User: What surface of the manganese transport regulator does this nanobody cover?

Target: MAQKTPNTEMSSVQGEYLIRVYTMLREGSRVVGSRLAERLGVSASAVTQAFQRMERQGLAVIDQEWGVQLTPEGRSIAESIIRRHYLIERLLVDTLGFDWADADDEAERLEHSLSPKLETYLFESLGQPTTCPHGNPFPGSPDEERLLGARKLTETKAGESVEILRITEEGEDEGDLLRFAHDHGLLPGTSAVVEEIDLRAGHLMLSVEELHVEMPARWAQCVRVSSPASETTEISG

Starting nanobody: EVQLVESGGGVVQPGGSLRLSCVASRIGYRFLIMAWYRQTPGNQRDWLATILPSGLSAYADSVKGRFTVSRDNAKNTVYLQMNSLRPEDTALYYCRDRYRDYWGQGTLVTVSS

Here is the predicted structure of the unmutated complex.
């Protein structure tokens, strides 16, 4: 029986697969090998071999009906890696002034080196953050359900005012989406007005802080926004 | 922890100019999306201008053509250049970090003859 090794001994490649399975499941998505292959830039056969390795190690179960699922051990390890990833992003962006759009890639390089002791110290020294710089919730944080359940920008209507909540982990894998968001102010906490949605033409028109932005629909589906005005707002000020 | 500090306020005659500055108290703090507001006694804070990381900016109609927001990333500073000042521009002026939702303490601008 394969026993899960400590996170610091897992290969960076295996960790990348595990995190992406976890984030797809968090979003309520079925884990489909072809989508994962696309996100990672690898072959379908490499994905299949990775799933088989995770299953042999007791980290995942390949279910014909439900797709790839994580075992409790697999989920626990994925959550540990993602917490380290988010803490490194916060350190880079908030403390060191590292580029907001580049922090995801840099954190991926560093996450396997972060010890549990340093992880604890970073969490405290950074003020116990509840989200990464891109708005995604730490596993177990108070706002996790609200943020994970937030609607897509593509699910809004023309004329609506929204708050940008997060760019999904899938969105962080989409080419230049983080750079686009950085440059056009599509940052967590900012306001936007949906001016036009034309899904057949494949774009949306937004007003972000009074500036007009045209955005591909494929990117907009990776942006999560506040609920319609019928809900009680949670933001003062 | 991080404080935004406005400066450059003062007393000026109608038609005059002032330049306000906004800095963060921490050296490693990188501004992303920043905005300027002003407030008169008994009223809500009014939005004046926003500047994006790209340098693109937008303005409220009341100040368009008279005020210019800019940024100097090397100095980690955001500016509000105010020209053709009027008595109605008398207010407490704030910068705001729209990403982290921090406000500065405010700097007073008085336009009087």
């Amino acid at each position: 029986m394969a026993q899960k090794t400590p996170n610091t001994e897992m290969s960076s490649v295996q960790g990348e697969y595990l995190i992406r399975v976890y984030t797809m499941l968090r979003e309520g998505s079925r884990v489909v090998g072809s989508r994962l292959a696309e996100r990672l830039g690898v072959s379908a056969s490499a994905v299949t071999q990775a799933f088989q390795r995770m299953e042999r190690q007791g980290l995942a179960v390949i279910d014909q009906e439900w797709g790839v699922q994580l075992t409790p051990e697999g989920r626990s390890i994925a959550e540990s890696i993602i917490r380290r990833h988010y803490l490194i992003e916060r350190l880079l962006v908030d403390t060191l002034g590292f580029d907001w759009a580049d922090a995801d890639d840099e954190a991926e390089r560093l996450e396997h080196s972060l010890s549990p002791k340093l992880e604890t110290y970073l969490f405290e020294s950074l003020g116990q953050p509840t989200t990464c710089p891109h708005g995604n919730p730490f596993p177990g944080s108070p706002d996790e359900e609200r943020l994970l359940g937030a609607r897509k920008l593509t699910e809004t209507k023309a004329g609506e005012s929204v708050e940008i909540l997060r760019i999904t982990e899938e969105g962080e894998d989409e080419g230049d989406l983080l750079r686009f968001a950085h440059d056009h102010g599509l940052l967590p906490g900012t306001s936007a007005v949906v001016e036009e949605i034309d899904l057949r033409a494949g774009h949306l028109m937004l007003s972000v802080e009074e500036l007009h932005v045209e955005m591909p629909a494929r990117w907009a589906q990776c942006v999560r926004v506040s609920s319609p005005a019928s809900e009680t707002t949670e933001i003062s000020g | 922890e991080v404080q935004l500090v406005e400066s450059g306020g003062g007393v000026v005659q109608p038609g005059g100019s002032l330049r306000l500055s906004c800095v963060a108290s921490r050296i490693g703090y990188r501004f992303l999306i920043m905005a300027w507001y002003r407030q008169t006694p008994g009223n809500q804070r009014d939005w004046l201008a926003t500047i994006l990381p790209s340098g693109l900016s937008a303005y409220a109609d009341s100040v368009k053509g008279r005020f210019t927001v800019s940024r100097d990333n090397a100095k980690n500073t955001v500016y509000l250049q105010m020209n053709s000042l009027r008595p109605e521009d008398t207010a407490l002026y704030y910068c705001r970090d729209r990403y982290r939702d921090y406000w500065g303490q405010g700097t007073l601008v008085t336009v009087s003859s």

Model: It covers helix ends, loops and strands around target residues 93–100, 182–190 and 208–213, where hydrophobic Leu187 and Leu211 lie among acidic side chains. Numbering is sequential along each chain. Every structure here, and every gain, loss or tie, is a computational estimate rather than a measurement.

User: The first step is A58P with R98L. The binder's Ala58 in CDR2 rests against target Glu210 and Leu211, and Arg98 in CDR3 forms a salt bridge with Glu209. Briefly, what happens to binding?

Model: It is predicted to suffer badly, with no reliable pose. Losing the salt bridge may contribute, but so may the proline. The start remains the current lead.

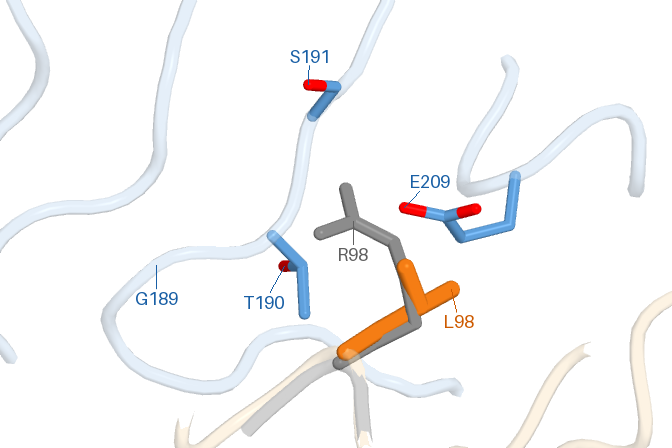
R98L overlaid on the earlier pose near target Thr190 and Glu209, with the old side chain gray, the new orange and target residues blue. Each close-up shows one of several predicted models, with close polar atoms joined by dashes; the description keeps to bonds found in a majority of the models.

User: CDR2's Leu52 touches target His184 and Leu211. CDR3's Tyr99 hydrogen-bonds to target Trp100 and the Pro133 backbone, and lies against Leu187 and Pro188. What do L52Q and Y99E do to affinity?

Model: They sharply reduce predicted affinity, leaving no dependable pose. Polar replacements plausibly sacrifice hydrophobic packing.

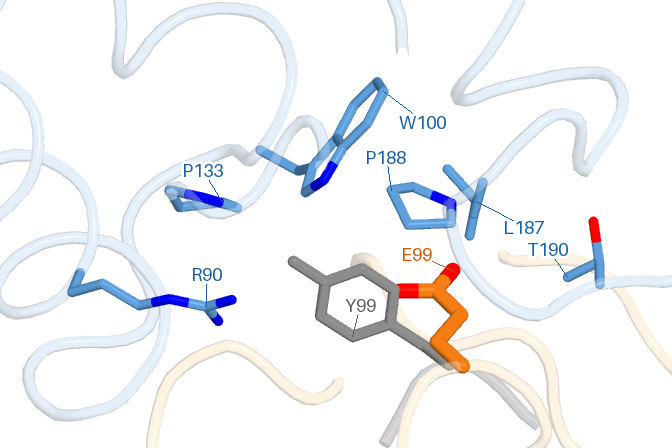
Y99E overlaid on the earlier pose near target Trp100, Pro133 and Leu187.

User: CDR1's Arg26 hydrogen-bonds to the target's Asp94 backbone, and CDR2's Leu56 grazes Leu211. Would R26N with L56I improve on the current lead?

Model: No, a large predicted setback, with the pose unresolved. Those modest contacts don't explain its size.

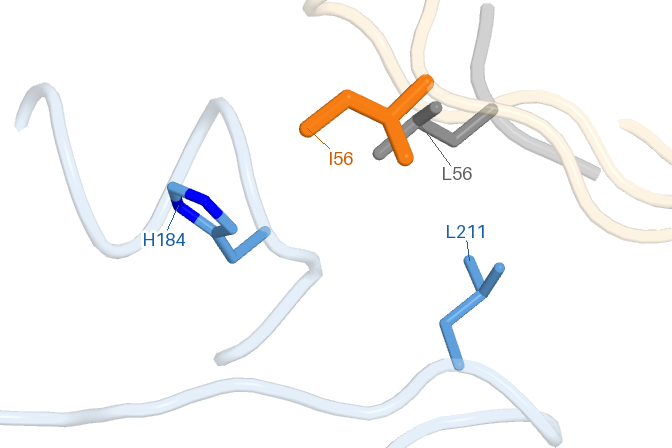
L56I beside target His184 and Leu211.

User: CDR1's Leu32 sits against target Trp100 and Leu187. Is L32F affinity-enhancing, affinity-reducing or neutral?

Model: Strongly enhancing, as modelled, and it becomes the current lead. Phe32 meets target His182, Gly185, Leu187 and Thr190. The binder's Ile33 changes partners, while its Ser54 and Tyr99 gain hydrogen bonds to the target backbone. The benefit may come from broader packing or from this resettling of the interface.

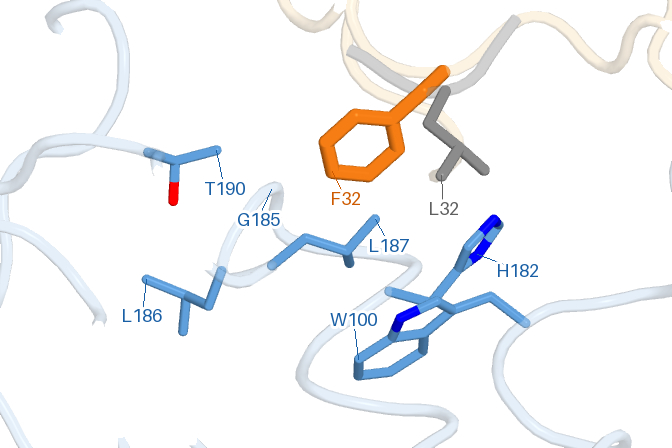
L32F among target His182, Gly185, Leu187 and Thr190.

User: The binder's Tyr99 now touches target Leu187 and Thr190 and hydrogen-bonds to the Pro188 backbone. CDR2's Ser57 skims target Leu211. Is binding enhanced by S57D with Y99F?

Model: No, predicted binding is greatly diminished, and placement is uncertain. Phenylalanine lacks the hydrogen-bonding hydroxyl, and aspartate adds negative charge near an acidic surface; either could matter.

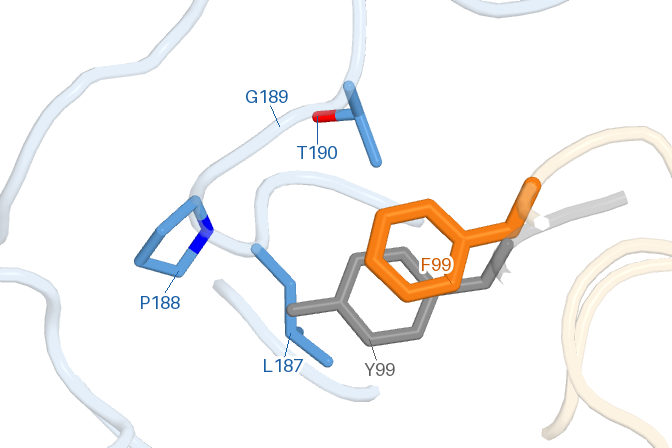
Y99F near target Leu187, Pro188 and Thr190.

User: CDR1's Ile33 contacts target Gly185 and Glu209, and CDR2's Pro53 contacts His182 and Asp183. Does I33A with P53L give the target a stronger partner?

Model: No, a much weaker one is expected, without a settled pose. Alanine may leave a gap, or losing proline may loosen the loop.

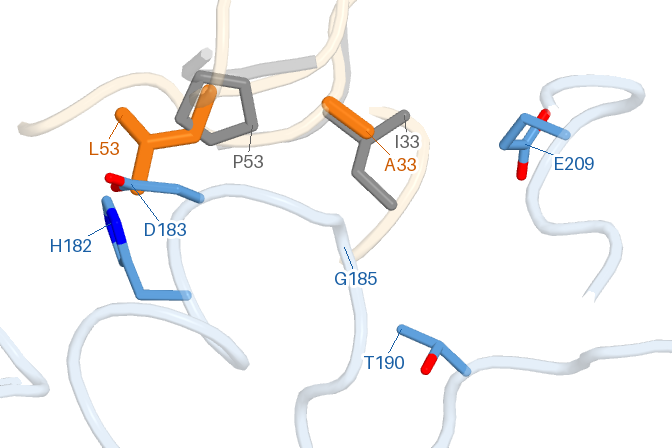
I33A and P53L overlaid on the earlier pose near target His182, Asp183, Gly185 and Glu209.

User: In CDR2, Ser54 leans on target Asp183 and hydrogen-bonds to its backbone, while Ala58 touches Leu211. Briefly, how do S54H and A58M affect binding?

Model: They severely impair computed binding, and no trustworthy pose emerges. Both add bulk where space may be tight.

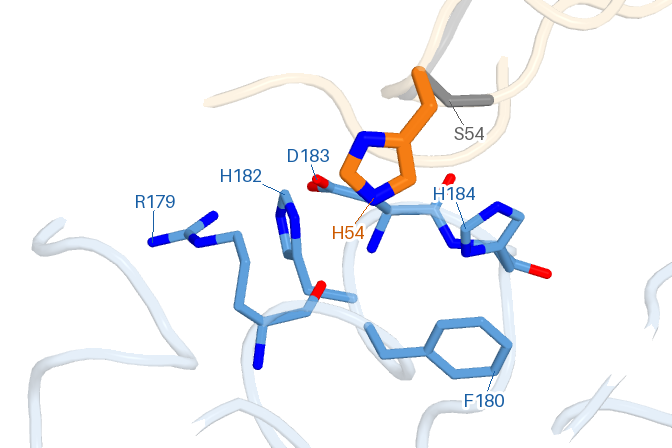
S54H overlaid on the earlier pose near target His182, Asp183 and His184.

User: CDR1's Gly28 shares a backbone hydrogen bond with target Gly97, and the binder's Arg98 still pairs with Glu209. What do G28W and R98N do to affinity?

Model: They reduce predicted affinity. Trp28 only brushes target Thr95, Leu96 and Gly97, and Asn98 hardly reaches Glu209. Losing the hydrogen bond, the salt bridge or both is the likely cost.

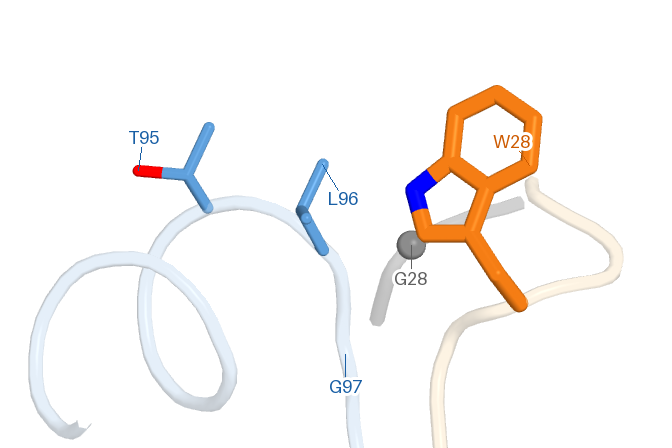
G28W beside target Thr95, Leu96 and Gly97.

User: The binder's Leu56 now rests on target Leu211, and its Tyr99 still engages Leu187, Pro188 and Thr190. Would L56R with Y99H improve the design?

Model: Yes, a predicted improvement, and both swaps join L32F in the current lead. Arg56 keeps the Leu211 contact and adds a hydrogen bond to the target's His212 backbone. His99 preserves the Pro188 bond, and the binder's Leu52 picks up Glu209. The extra bond may help, though neither swap is tested alone.

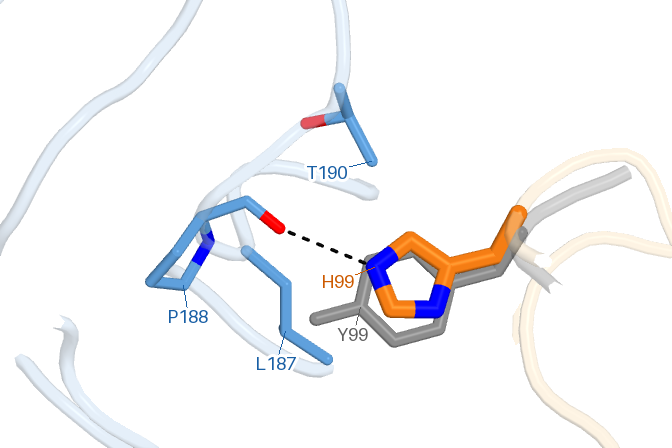
Y99H near target Leu187, Pro188 and Thr190.

User: The binder's Phe32 covers the patch around target Leu187, and its Leu52 contacts His184, Glu209 and Leu211. How would you classify F32N with L52R?

Model: Strongly affinity-reducing in the prediction, with no clear placement. Putting polar or charged groups at two packed positions may be costly because they must shed water.

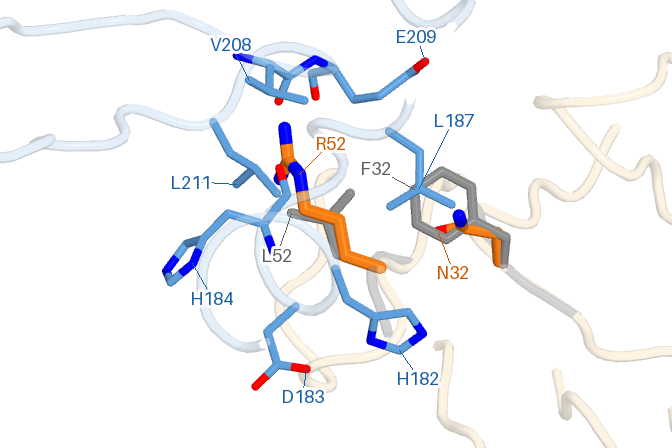
L52R and F32N overlaid on the earlier pose near target His184, Leu187, Glu209 and Leu211.

User: The binder's Ser57 lightly touches target Leu211, and its Arg98 bridges to Glu209. Is binding enhanced by S57P with R98Y?

Model: No, modelled binding is much diminished, and the pose is uncertain. Tyrosine cannot supply the positive charge, and proline may strain CDR2.

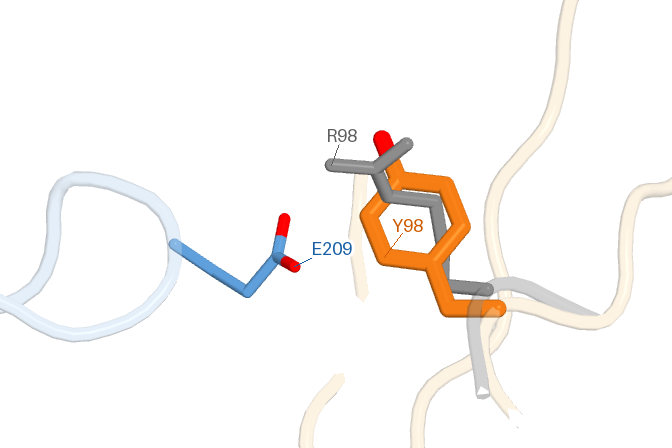
R98Y overlaid on the earlier pose beside target Glu209.

User: CDR1's Phe31 has no lasting target contact, while the binder's Ser54 still holds target Asp183. Does F31L with S54G make a stronger partner?

Model: Yes, a stronger one is predicted, and both swaps enter the current lead. Leu31 likewise makes no consistent contact, Gly54 keeps only the backbone-to-backbone bond with Asp183, and the binder's Phe32 loses target His182. These contacts don't explain the gain; glycine might let the loop turn more easily.

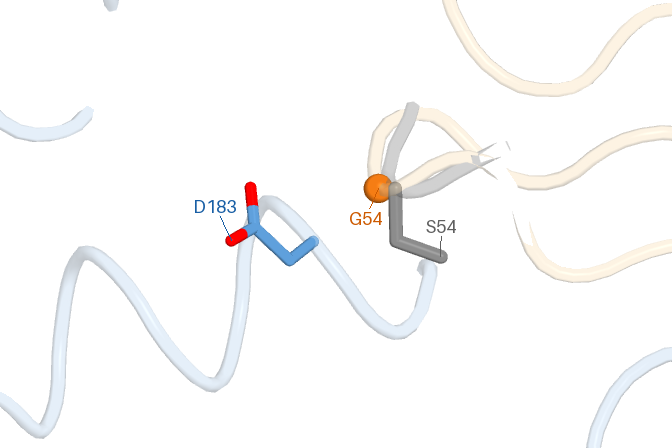
S54G beside target Asp183.

User: The next step returns to the binder's Ser57, grazing target Leu211, and Arg98, paired with Glu209. Briefly, what about S57P with R98D?

Model: It heavily impairs predicted binding. Pro57 still grazes Leu211, while Asp98 puts a negative charge near Glu209. Repulsion replacing attraction is a likely cause, although proline may share the blame.

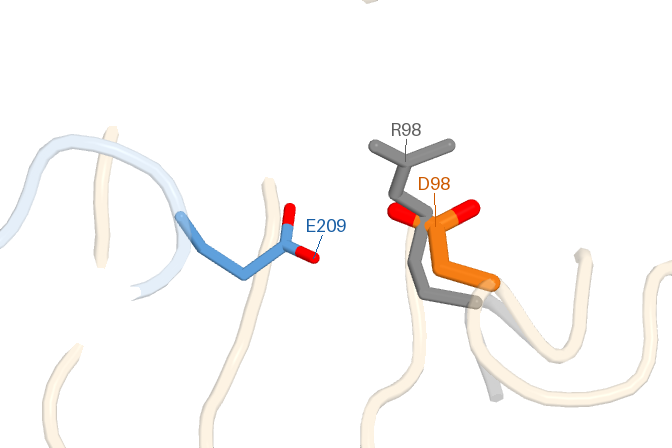
R98D beside target Glu209.

User: The binder's Ile33 lies against target Gly185 and Glu209. What does I33E alone do to affinity?

Model: It greatly reduces computed affinity. Glu33 sits near the like-charged Glu209, and several other contacts shift, with the binder's Arg56 leaving target Leu211. This single swap suggests that acid is poorly tolerated here.

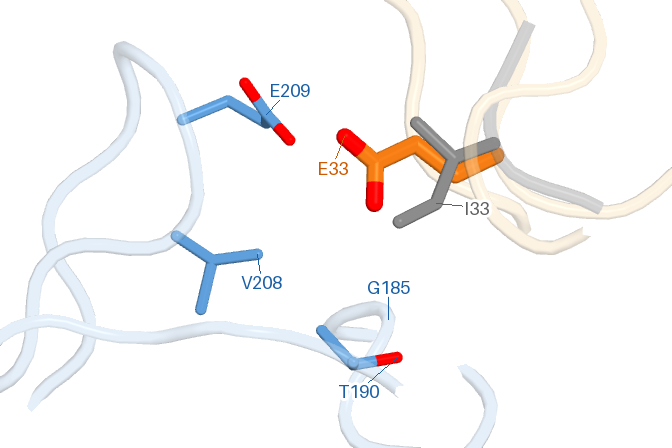
I33E near target Gly185, Thr190 and Glu209.

User: The binder's Arg26 bonds to the target's Asp94 backbone, and its Phe32 touches Gly185, Leu187 and Thr190. Would R26K with F32T improve on the current lead?

Model: No, it is predicted to be a lateral change and is not kept. Lys26 has no stable contact and Thr32 touches only Leu187, but the binder's Ile33 gains Thr190 and its His99 gains Leu187. These neighbours may compensate, so the ring seems dispensable in this setting.

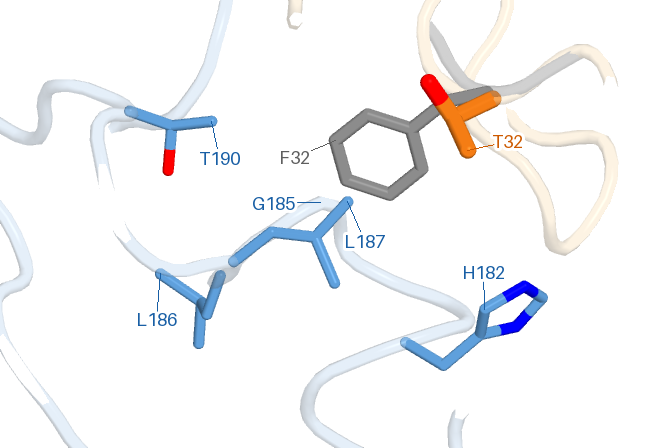
F32T near target Gly185, Leu187 and Thr190.

User: Which design is best overall?

Model: The one carrying F31L, L32F, S54G, L56R and Y99H. It is predicted to bind far better than the start, with a confidently modelled interface.

Final nanobody: EVQLVESGGGVVQPGGSLRLSCVASRIGYRLFIMAWYRQTPGNQRDWLATILPGGRSAYADSVKGRFTVSRDNAKNTVYLQMNSLRPEDTALYYCRDRHRDYWGQGTLVTVSS

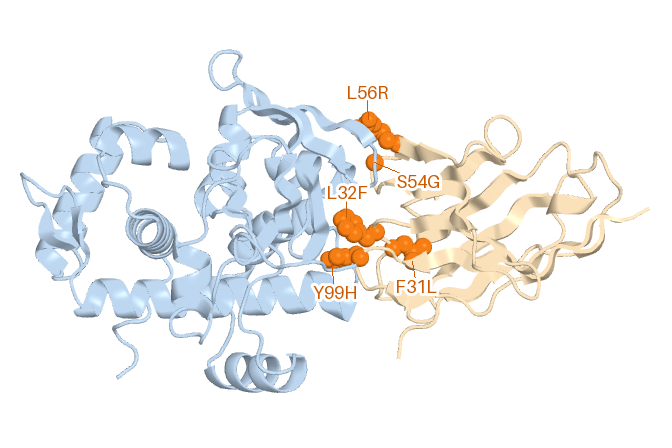
The final complex, with the target pale blue, the binder pale orange and changed side chains as orange spheres.

User: What does this target want from a binder?

Model: The predictions favor hydrophobic packing surrounded by hydrogen bonds to the target's backbone. At binder position 32, phenylalanine beats leucine over target Leu187, although threonine is tolerated alongside R26K. The binder's Ile33, Leu52, Pro53 and Ala58 supply further nonpolar contact, and its positive Arg98 pairs with target Glu209.

They also favor glycine at binder positions 28 and 54, bonding to target Gly97 and Asp183, and hydrogen-bond donors at 56 and 99, reaching the His212 and Pro188 backbones.

The clearest thing to avoid is negative charge near target Glu209. Losing the binder's Arg98, making position 52 polar, or enlarging 54 and 58 also looks unfavorable, though that evidence comes from paired swaps.